The target is ORF030.

Target sequence: MPLQLKSIDYKKLEDYIENLDDYRRELKFREYEILSNHEPINPEGGRPNIVGRPTEDQVIKLNRDHLYRRLYDVVKGTEEYLSQCDEFALELFRLKYWDKPADCNTWDNIAERYHYSKTSILRWRNAQLDKLAKKIGYL

Starting binder sequence: SKEEERIKRKLIKKLIKTHKQTLKQLIKTGASGDAIKIAILFIIRGQNHAPVFTVDDLKDQVRLAQKVLKKALQ

Co-folded model of the target and the binder:
């Protein structure tokens, strides 16, 4: 039997959408930690340019780090998912996760504005989060 | 069920058609950008998000869409 996402999983997937900028910063910070704190593979040179394109040896170092790989999958998978969203999905995400206007920042408020039942808006949300989970390899 | 899916498809088609008529009317009359954006969003919802709706949801959406169109034609 395949594993099914539980309520706690959906909350985490929502966190990835809501706080994507935080995860982007964590990914960049982890990249800096790995590349700045390891000895250079090139014995003739100094430390690599962290803001530039990583070398082959730097890519190997990054991919060996479990936290870096997980942050990378979360950030890039979420970015890919959002890039494939249409304007309707992005508008609901803007209301719930990003702008959060005082009069329309709960699923109940959003459901009323867009003429969903409470059950239907949550079903729609979980369908989106299922797609996100696939993009990031959450399972 | 097959019967439920047939009803849904008919309701979705009617929903999209009605919102497209509203959009056309709003453009003709120079309605606000916000009104035009909302009409576009409802068309996209019908096109890409309809499978998550129940028959009852779709019936309510069609009823509202027809009311909105009637108002736009006034």
């Amino acid at each position: 039997m395949p594993l099914q996402l539980k309520s706690i999983d959906y909350k985490k997937l929502e966190d990835y959408i809501e706080n994507l900028d935080d995860y982007r910063r964590e990914l960049k910070f982890r990249e800096y930690e790995i590349l700045s704190n390891h000895e250079p593979i090139n014995p003739e040179g100094g430390r690599p340019n962290i803001v530039g394109r990583p070398t082959e040896d730097q890519v190997i170092k990054l991919n060996r780090d479990h936290l870096y790989r997980r942050l990378y999958d979360v950030v890039k998978g979420t970015e890919e998912y959002l890039s494939q969203c249409d304007e309707f999905a992005l508008e609901l995400f803007r209301l719930k996760y990003w702008d959060k206007p005082a009069d329309c920042n709960t699923w109940d408020n959003i459901a009323e504005r867009y003429h969903y039942s409470k059950t239907s808006i949550l079903r729609w949300r979980n369908a989106q989060l299922d797609k996100l989970a696939k993009k990031i390899g959450y399972l | 069920s097959k019967e439920e899916e047939r009803i849904k498809r008919k309701l979705i088609k009617k929903l999209i058609k009605t919102h497209k008529q509203t959009l056309k009317q709003l453009i003709k009359t120079g309605a606000s950008g916000d009104a035009i954006k909302i009409a576009i969003l409802f068309i996209i919802r019908g096109q890409n998000h309809a499978p998550v709706f129940t028959v009852d949801d779709l019936k309510d959406q069609v009823r509202l869409a027809q009311k909105v169109l009637k108002k736009a034609l006034q």

All structures and binding outcomes described here are computed predictions, not laboratory measurements.

## Mutant 1: D57N

The D57N mutant is predicted to bind far worse than the starting design, which remains the baseline. Asp57, in the binder's third helix, hydrogen-bonds to target Ser120, whereas the mutant cannot be placed reliably on the target. Asparagine is similar in size but neutral, so the negative charge may matter.

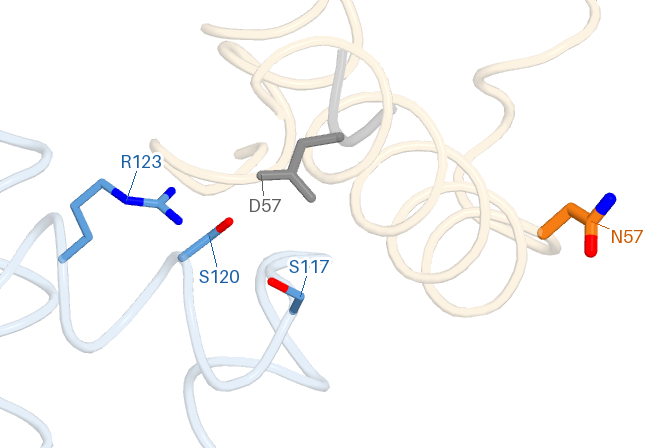
D57N is overlaid on the baseline pose, with the old side chain gray, the new one orange and target Ser117, Ser120 and Arg123 blue. Each close-up shows one of several predicted models, with close polar atoms joined by dashes; a bond that most other predictions lack is treated as absent in the text.

## Mutant 2: L41P/F53H

For L41P/F53H, the computed verdict is a large loss. Binder Leu41, in helix 2, lies against target Glu87, Phe88, Glu91 and Tyr114, and loop residue Phe53 against target Tyr116. No dependable complex emerges for the mutant. Proline probably disrupts the helix, although the histidine may also contribute.

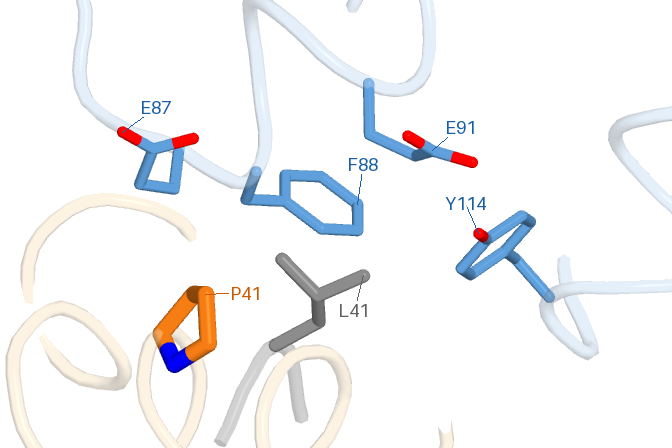
L41P is overlaid on the baseline pose beside target Glu87, Phe88, Glu91 and Tyr114.

## Mutant 3: R45M/V52G

If the binder acquires R45M/V52G, the complex is expected to be far less stable. In helix 2, Arg45 rests on target Phe88 and Tyr116 and hydrogen-bonds to the Tyr114 backbone. Val52 touches target Trp124 and bonds through its own backbone to Arg123. The mutant's placement is uncertain, but methionine lacks arginine's hydrogen-bond donors, and glycine may loosen the helix.

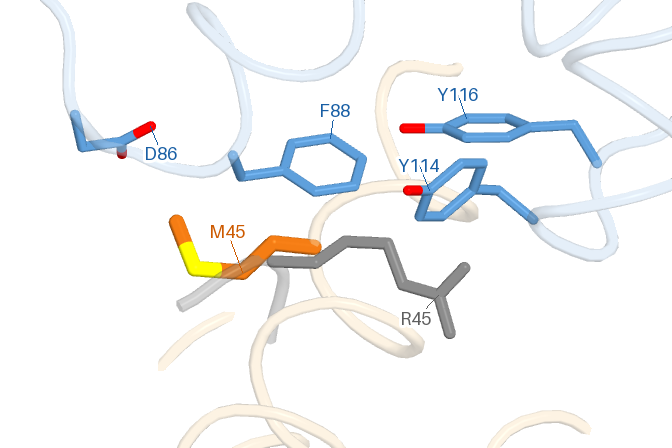
R45M is overlaid on the baseline pose near target Phe88, Tyr114 and Tyr116.

## Mutant 4: L41S/V52I

The L41S/V52I mutant is predicted to bind far worse and has no well-defined binding mode. Small, polar serine seems a poor substitute for Leu41 against target Phe88 and Tyr114, but a bulkier residue 52 beside target Trp124 could share the blame.

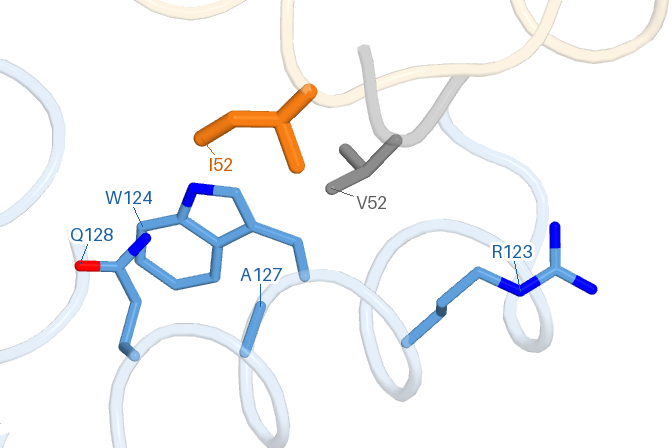
V52I is shown with target Arg123, Trp124, Ala127 and Gln128.

## Mutant 5: I40R/F53L

For I40R/F53L, the computed verdict is a large gain, and this mutant becomes the baseline. In helix 2, Ile40 makes no consistent contact, while arginine grazes target Glu87, plausibly adding charge attraction. Leu53 preserves the packing on target Tyr116. Elsewhere, binder Gln61 gains a hydrogen bond to the target's His115 backbone, and Asp57 loses its bond to Ser120. Neither mutation can be credited alone.

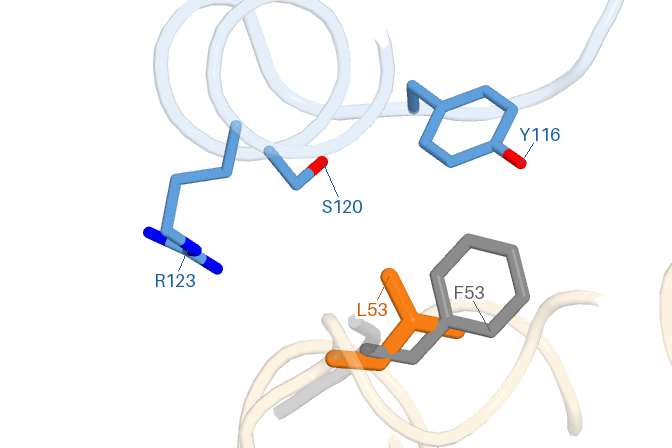
F53L is shown with target Tyr116, Ser120 and Arg123.

## Mutant 6: R45F

With R45F, the complex is expected to be more stable, and the mutation is carried forward. Phenylalanine gives up arginine's bond to the target's Tyr114 backbone, keeps the contacts with Phe88 and Tyr116, and also reaches Trp124. A site lined by aromatic rings probably suits another ring better than a charged group.

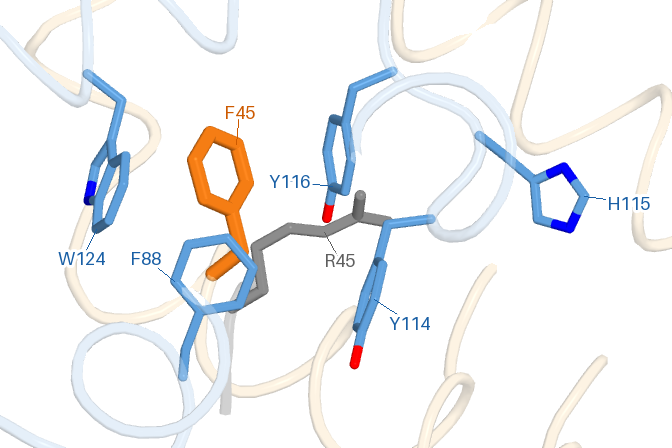
R45F is shown among target Phe88, Tyr116 and Trp124.

## Mutant 7: I38W/L53Y

The I38W/L53Y mutant is predicted to bind about as well as the baseline and is not kept. In helix 2, Ile38 touches target Tyr114, and tryptophan extends to Glu91, Leu92 and Leu95. Tyr53 trades leucine's contact with target Arg123 for Trp124 and Tyr116, hydrogen-bonding to the latter. Losses elsewhere, including binder Phe45's contact with Trp124, may offset these additions.

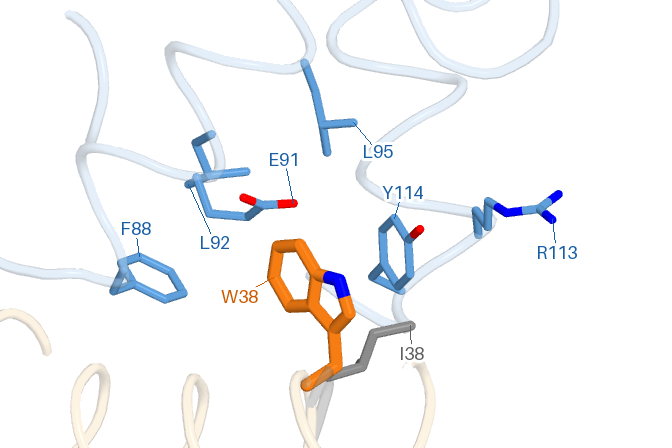
I38W is shown with target Glu91, Leu92, Leu95 and Tyr114.

## Mutant 8: F42N/L64W

The computed verdict on F42N/L64W is a gain, and both mutations join the baseline. In helix 2, Phe42 leans on target Tyr114 and Tyr116, whereas asparagine hydrogen-bonds to the Tyr114 backbone and to Tyr116. In helix 3, Trp64 covers target His115 as well as the Tyr116 that leucine touches. Either the new bonds or the wider packing could be responsible.

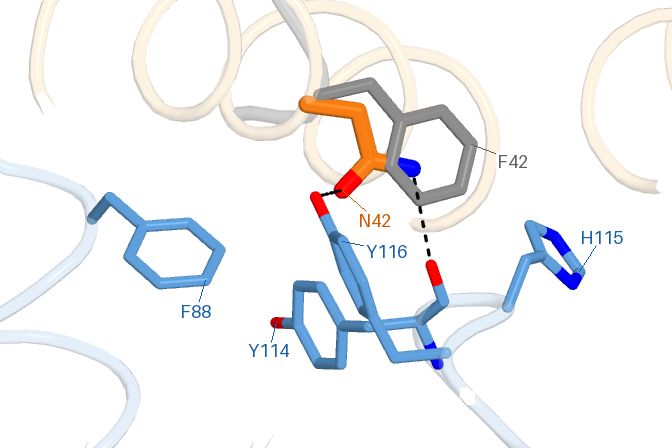
F42N is shown with target Tyr114, His115 and Tyr116.

## Mutant 9: L41I/N42R

If the binder acquires L41I/N42R, the modelled complex becomes far less stable. Ile41 meets the same target residues as leucine, but Arg42 replaces asparagine's bonds with one to the target's Arg113 backbone. The long arginine may overshoot its site, though isoleucine's different branching could also cost something.

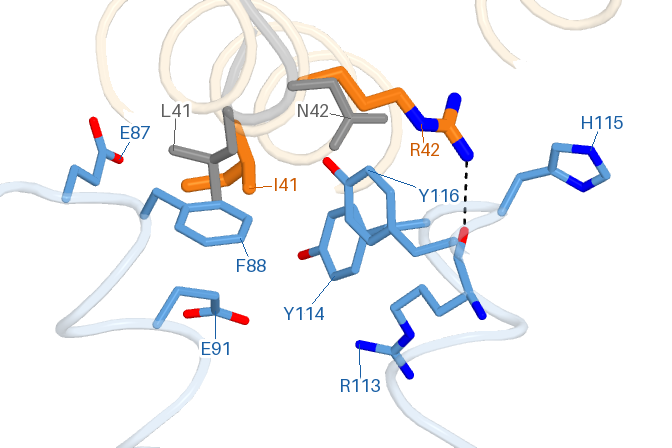
L41I and N42R are shown with target Phe88, Arg113, Tyr114 and Tyr116.

## Mutant 10: F45L/D57V

The F45L/D57V mutant is predicted to bind far worse. Leu45 keeps target Phe88 and Tyr116 but no longer reaches Trp124. Asp57 forms a salt bridge with target Arg123 in this baseline, while valine merely brushes Ser120. Binder Asn42 also loses its hydrogen bonds, so the damage may have several sources.

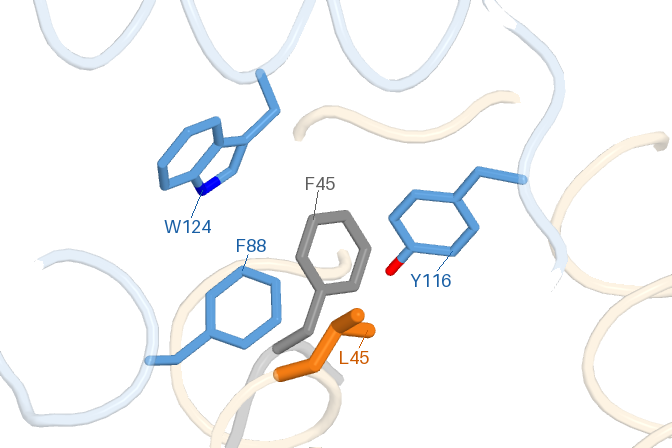
F45L is shown among target Phe88, Tyr116 and Trp124.

## Mutant 11: Q61Y

For Q61Y, the computed verdict is a large loss. Gln61, in helix 3, hydrogen-bonds to the target backbone at His115 and Ser117. Tyrosine still lies against Tyr116 and adds a bond to it, but the backbone bonds vanish, as does binder Asn42's bond to target Tyr114. The ring is probably too bulky to fit closely against this loop.

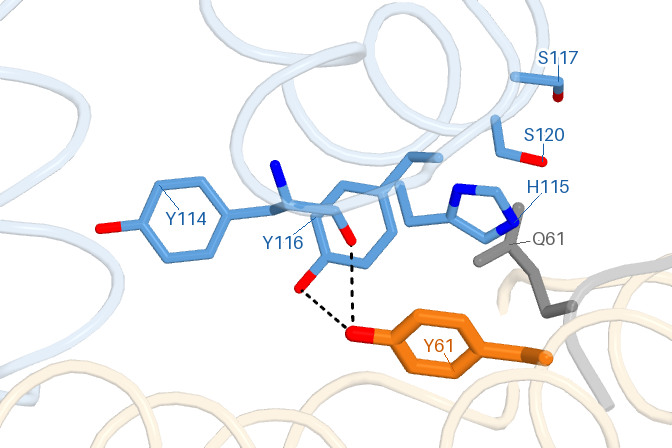
Q61Y is shown with target His115, Tyr116 and Ser117.

## Mutant 12: N42M

With N42M, the complex is expected to be less stable. Methionine packs against target Tyr114 and Tyr116, much as the original phenylalanine does, but makes none of asparagine's hydrogen bonds. This single mutation suggests that those bonds are worth more here than nonpolar contact.

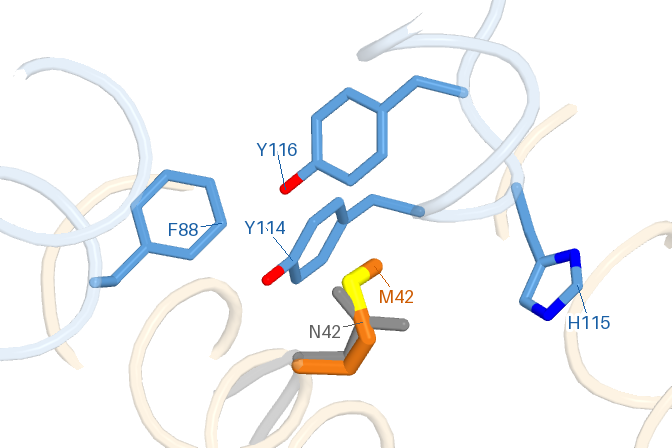
N42M is shown with target Tyr114, His115 and Tyr116.

## Mutant 13: N48K

The N48K mutant is predicted to bind about as well, so the baseline stands. Asn48, in helix 2, hydrogen-bonds to target Asp86, which lysine only skims. Either the bond contributes little or attraction between opposite charges makes up for it.

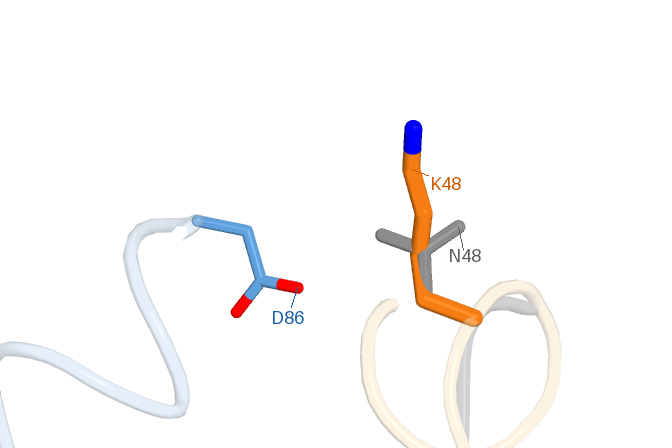
N48K is shown beside target Asp86.

## Mutant 14: H49I

The computed verdict on H49I is a large loss. His49, in helix 2, nestles against target Asp86, Phe88 and Trp124 and hydrogen-bonds to both Asp86 and Trp124. Isoleucine retains only the packing on Trp124. The site appears to need histidine's combination of a flat ring and polar nitrogens.

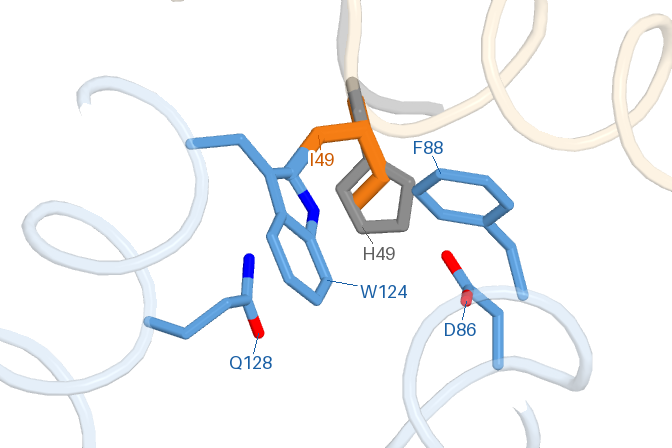
H49I is shown with target Asp86, Phe88 and Trp124.

## Mutant 15: Q61E/W64L

If the binder acquires Q61E/W64L, the complex is expected to be about as stable as before, and neither mutation is kept. Glu61 loses the bond to the target's His115 backbone but bonds to Ser117 and Ser120. Leu64 leaves target His115 and rests on Tyr116 and Ser117. Glutamate's resemblance to glutamine may explain why it is tolerated.

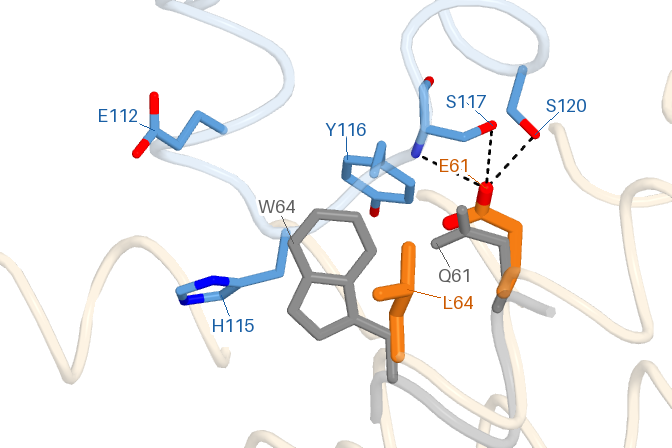
Q61E and W64L are shown with target His115, Tyr116, Ser117 and Ser120.

## Mutant 16: F45M/H49Y

The F45M/H49Y mutant is predicted to bind far worse. Met45 loses the packing on target Trp124, and Tyr49, while keeping histidine's other contacts, loses the hydrogen bond to that same residue. A poorer hold on Trp124 is a plausible cause, but the two effects cannot be separated.

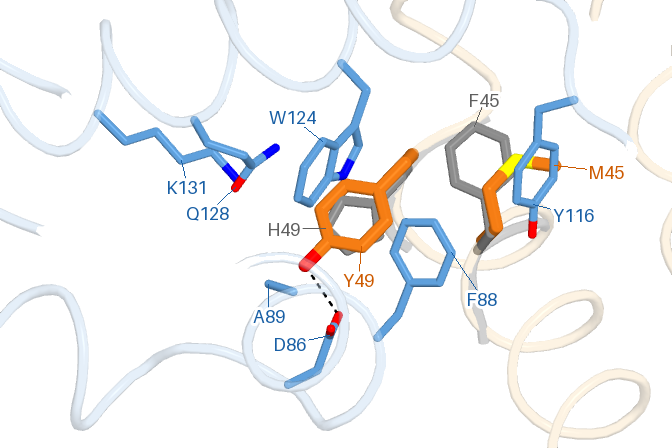
F45M and H49Y are shown with target Asp86, Phe88, Tyr116 and Trp124.

## Mutant 17: W64H

For W64H, the computed verdict is neutral, and the baseline is unchanged. The smaller ring stays on target His115 but lets go of Tyr116, while binder Gln61 gains a bond to target Ser120. Tryptophan's full bulk therefore seems unnecessary.

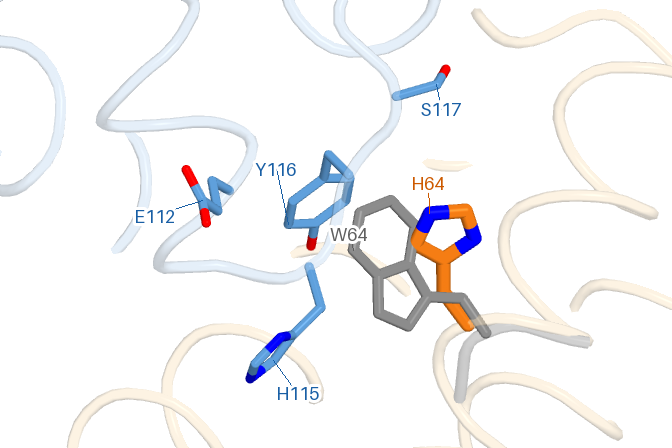
W64H is shown with target His115, Tyr116 and Ser117.

## What the target favors

The best design overall is mutant 8, which carries I40R/F42N/R45F/F53L/L64W. It is predicted to bind far better than the start, with a confidently modelled interface.

Final binder sequence: SKEEERIKRKLIKKLIKTHKQTLKQLIKTGASGDAIKIARLNIIFGQNHAPVLTVDDLKDQVRWAQKVLKKALQ

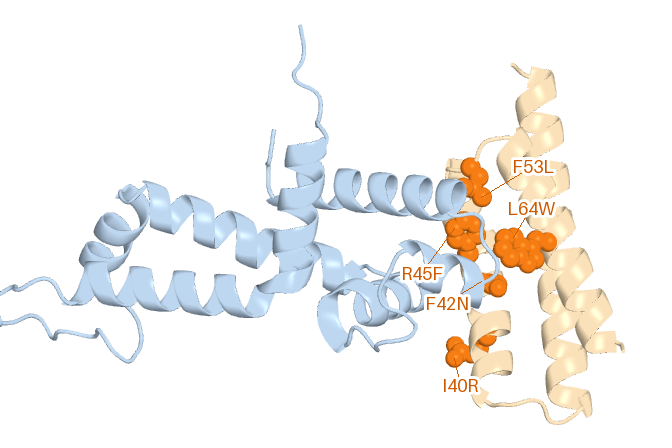
The final complex is shown with the target pale blue, the binder pale orange and the side chains that differ from the start as orange spheres.

The predictions favor a binder whose second helix covers the target's aromatic patch. Leu41 supplies nonpolar packing on target Phe88 and Tyr114, Phe45 sets a ring among Phe88, Tyr116 and Trp124, and His49 links Asp86 and Trp124 through hydrogen bonds. Along the target backbone from Tyr114 to Ser117, modestly sized polar side chains are preferred: asparagine at binder position 42, and glutamine or perhaps glutamate at 61. Complementary charges complete the modelled interface, with binder Lys37, Arg40 and Asp57 paired to target Glu91, Glu87 and Arg123, respectively.

Binder positions 38, 48, 53 and 64 appear more tolerant, and extra contact there need not improve predicted binding. The predictions argue against removing the charge at 57, placing tyrosine at 61, or exchanging the hydrogen bonds at 42 and 49 for nonpolar packing. On the weaker evidence of paired mutations, they also discourage replacing Leu41 or giving up the ring at 45.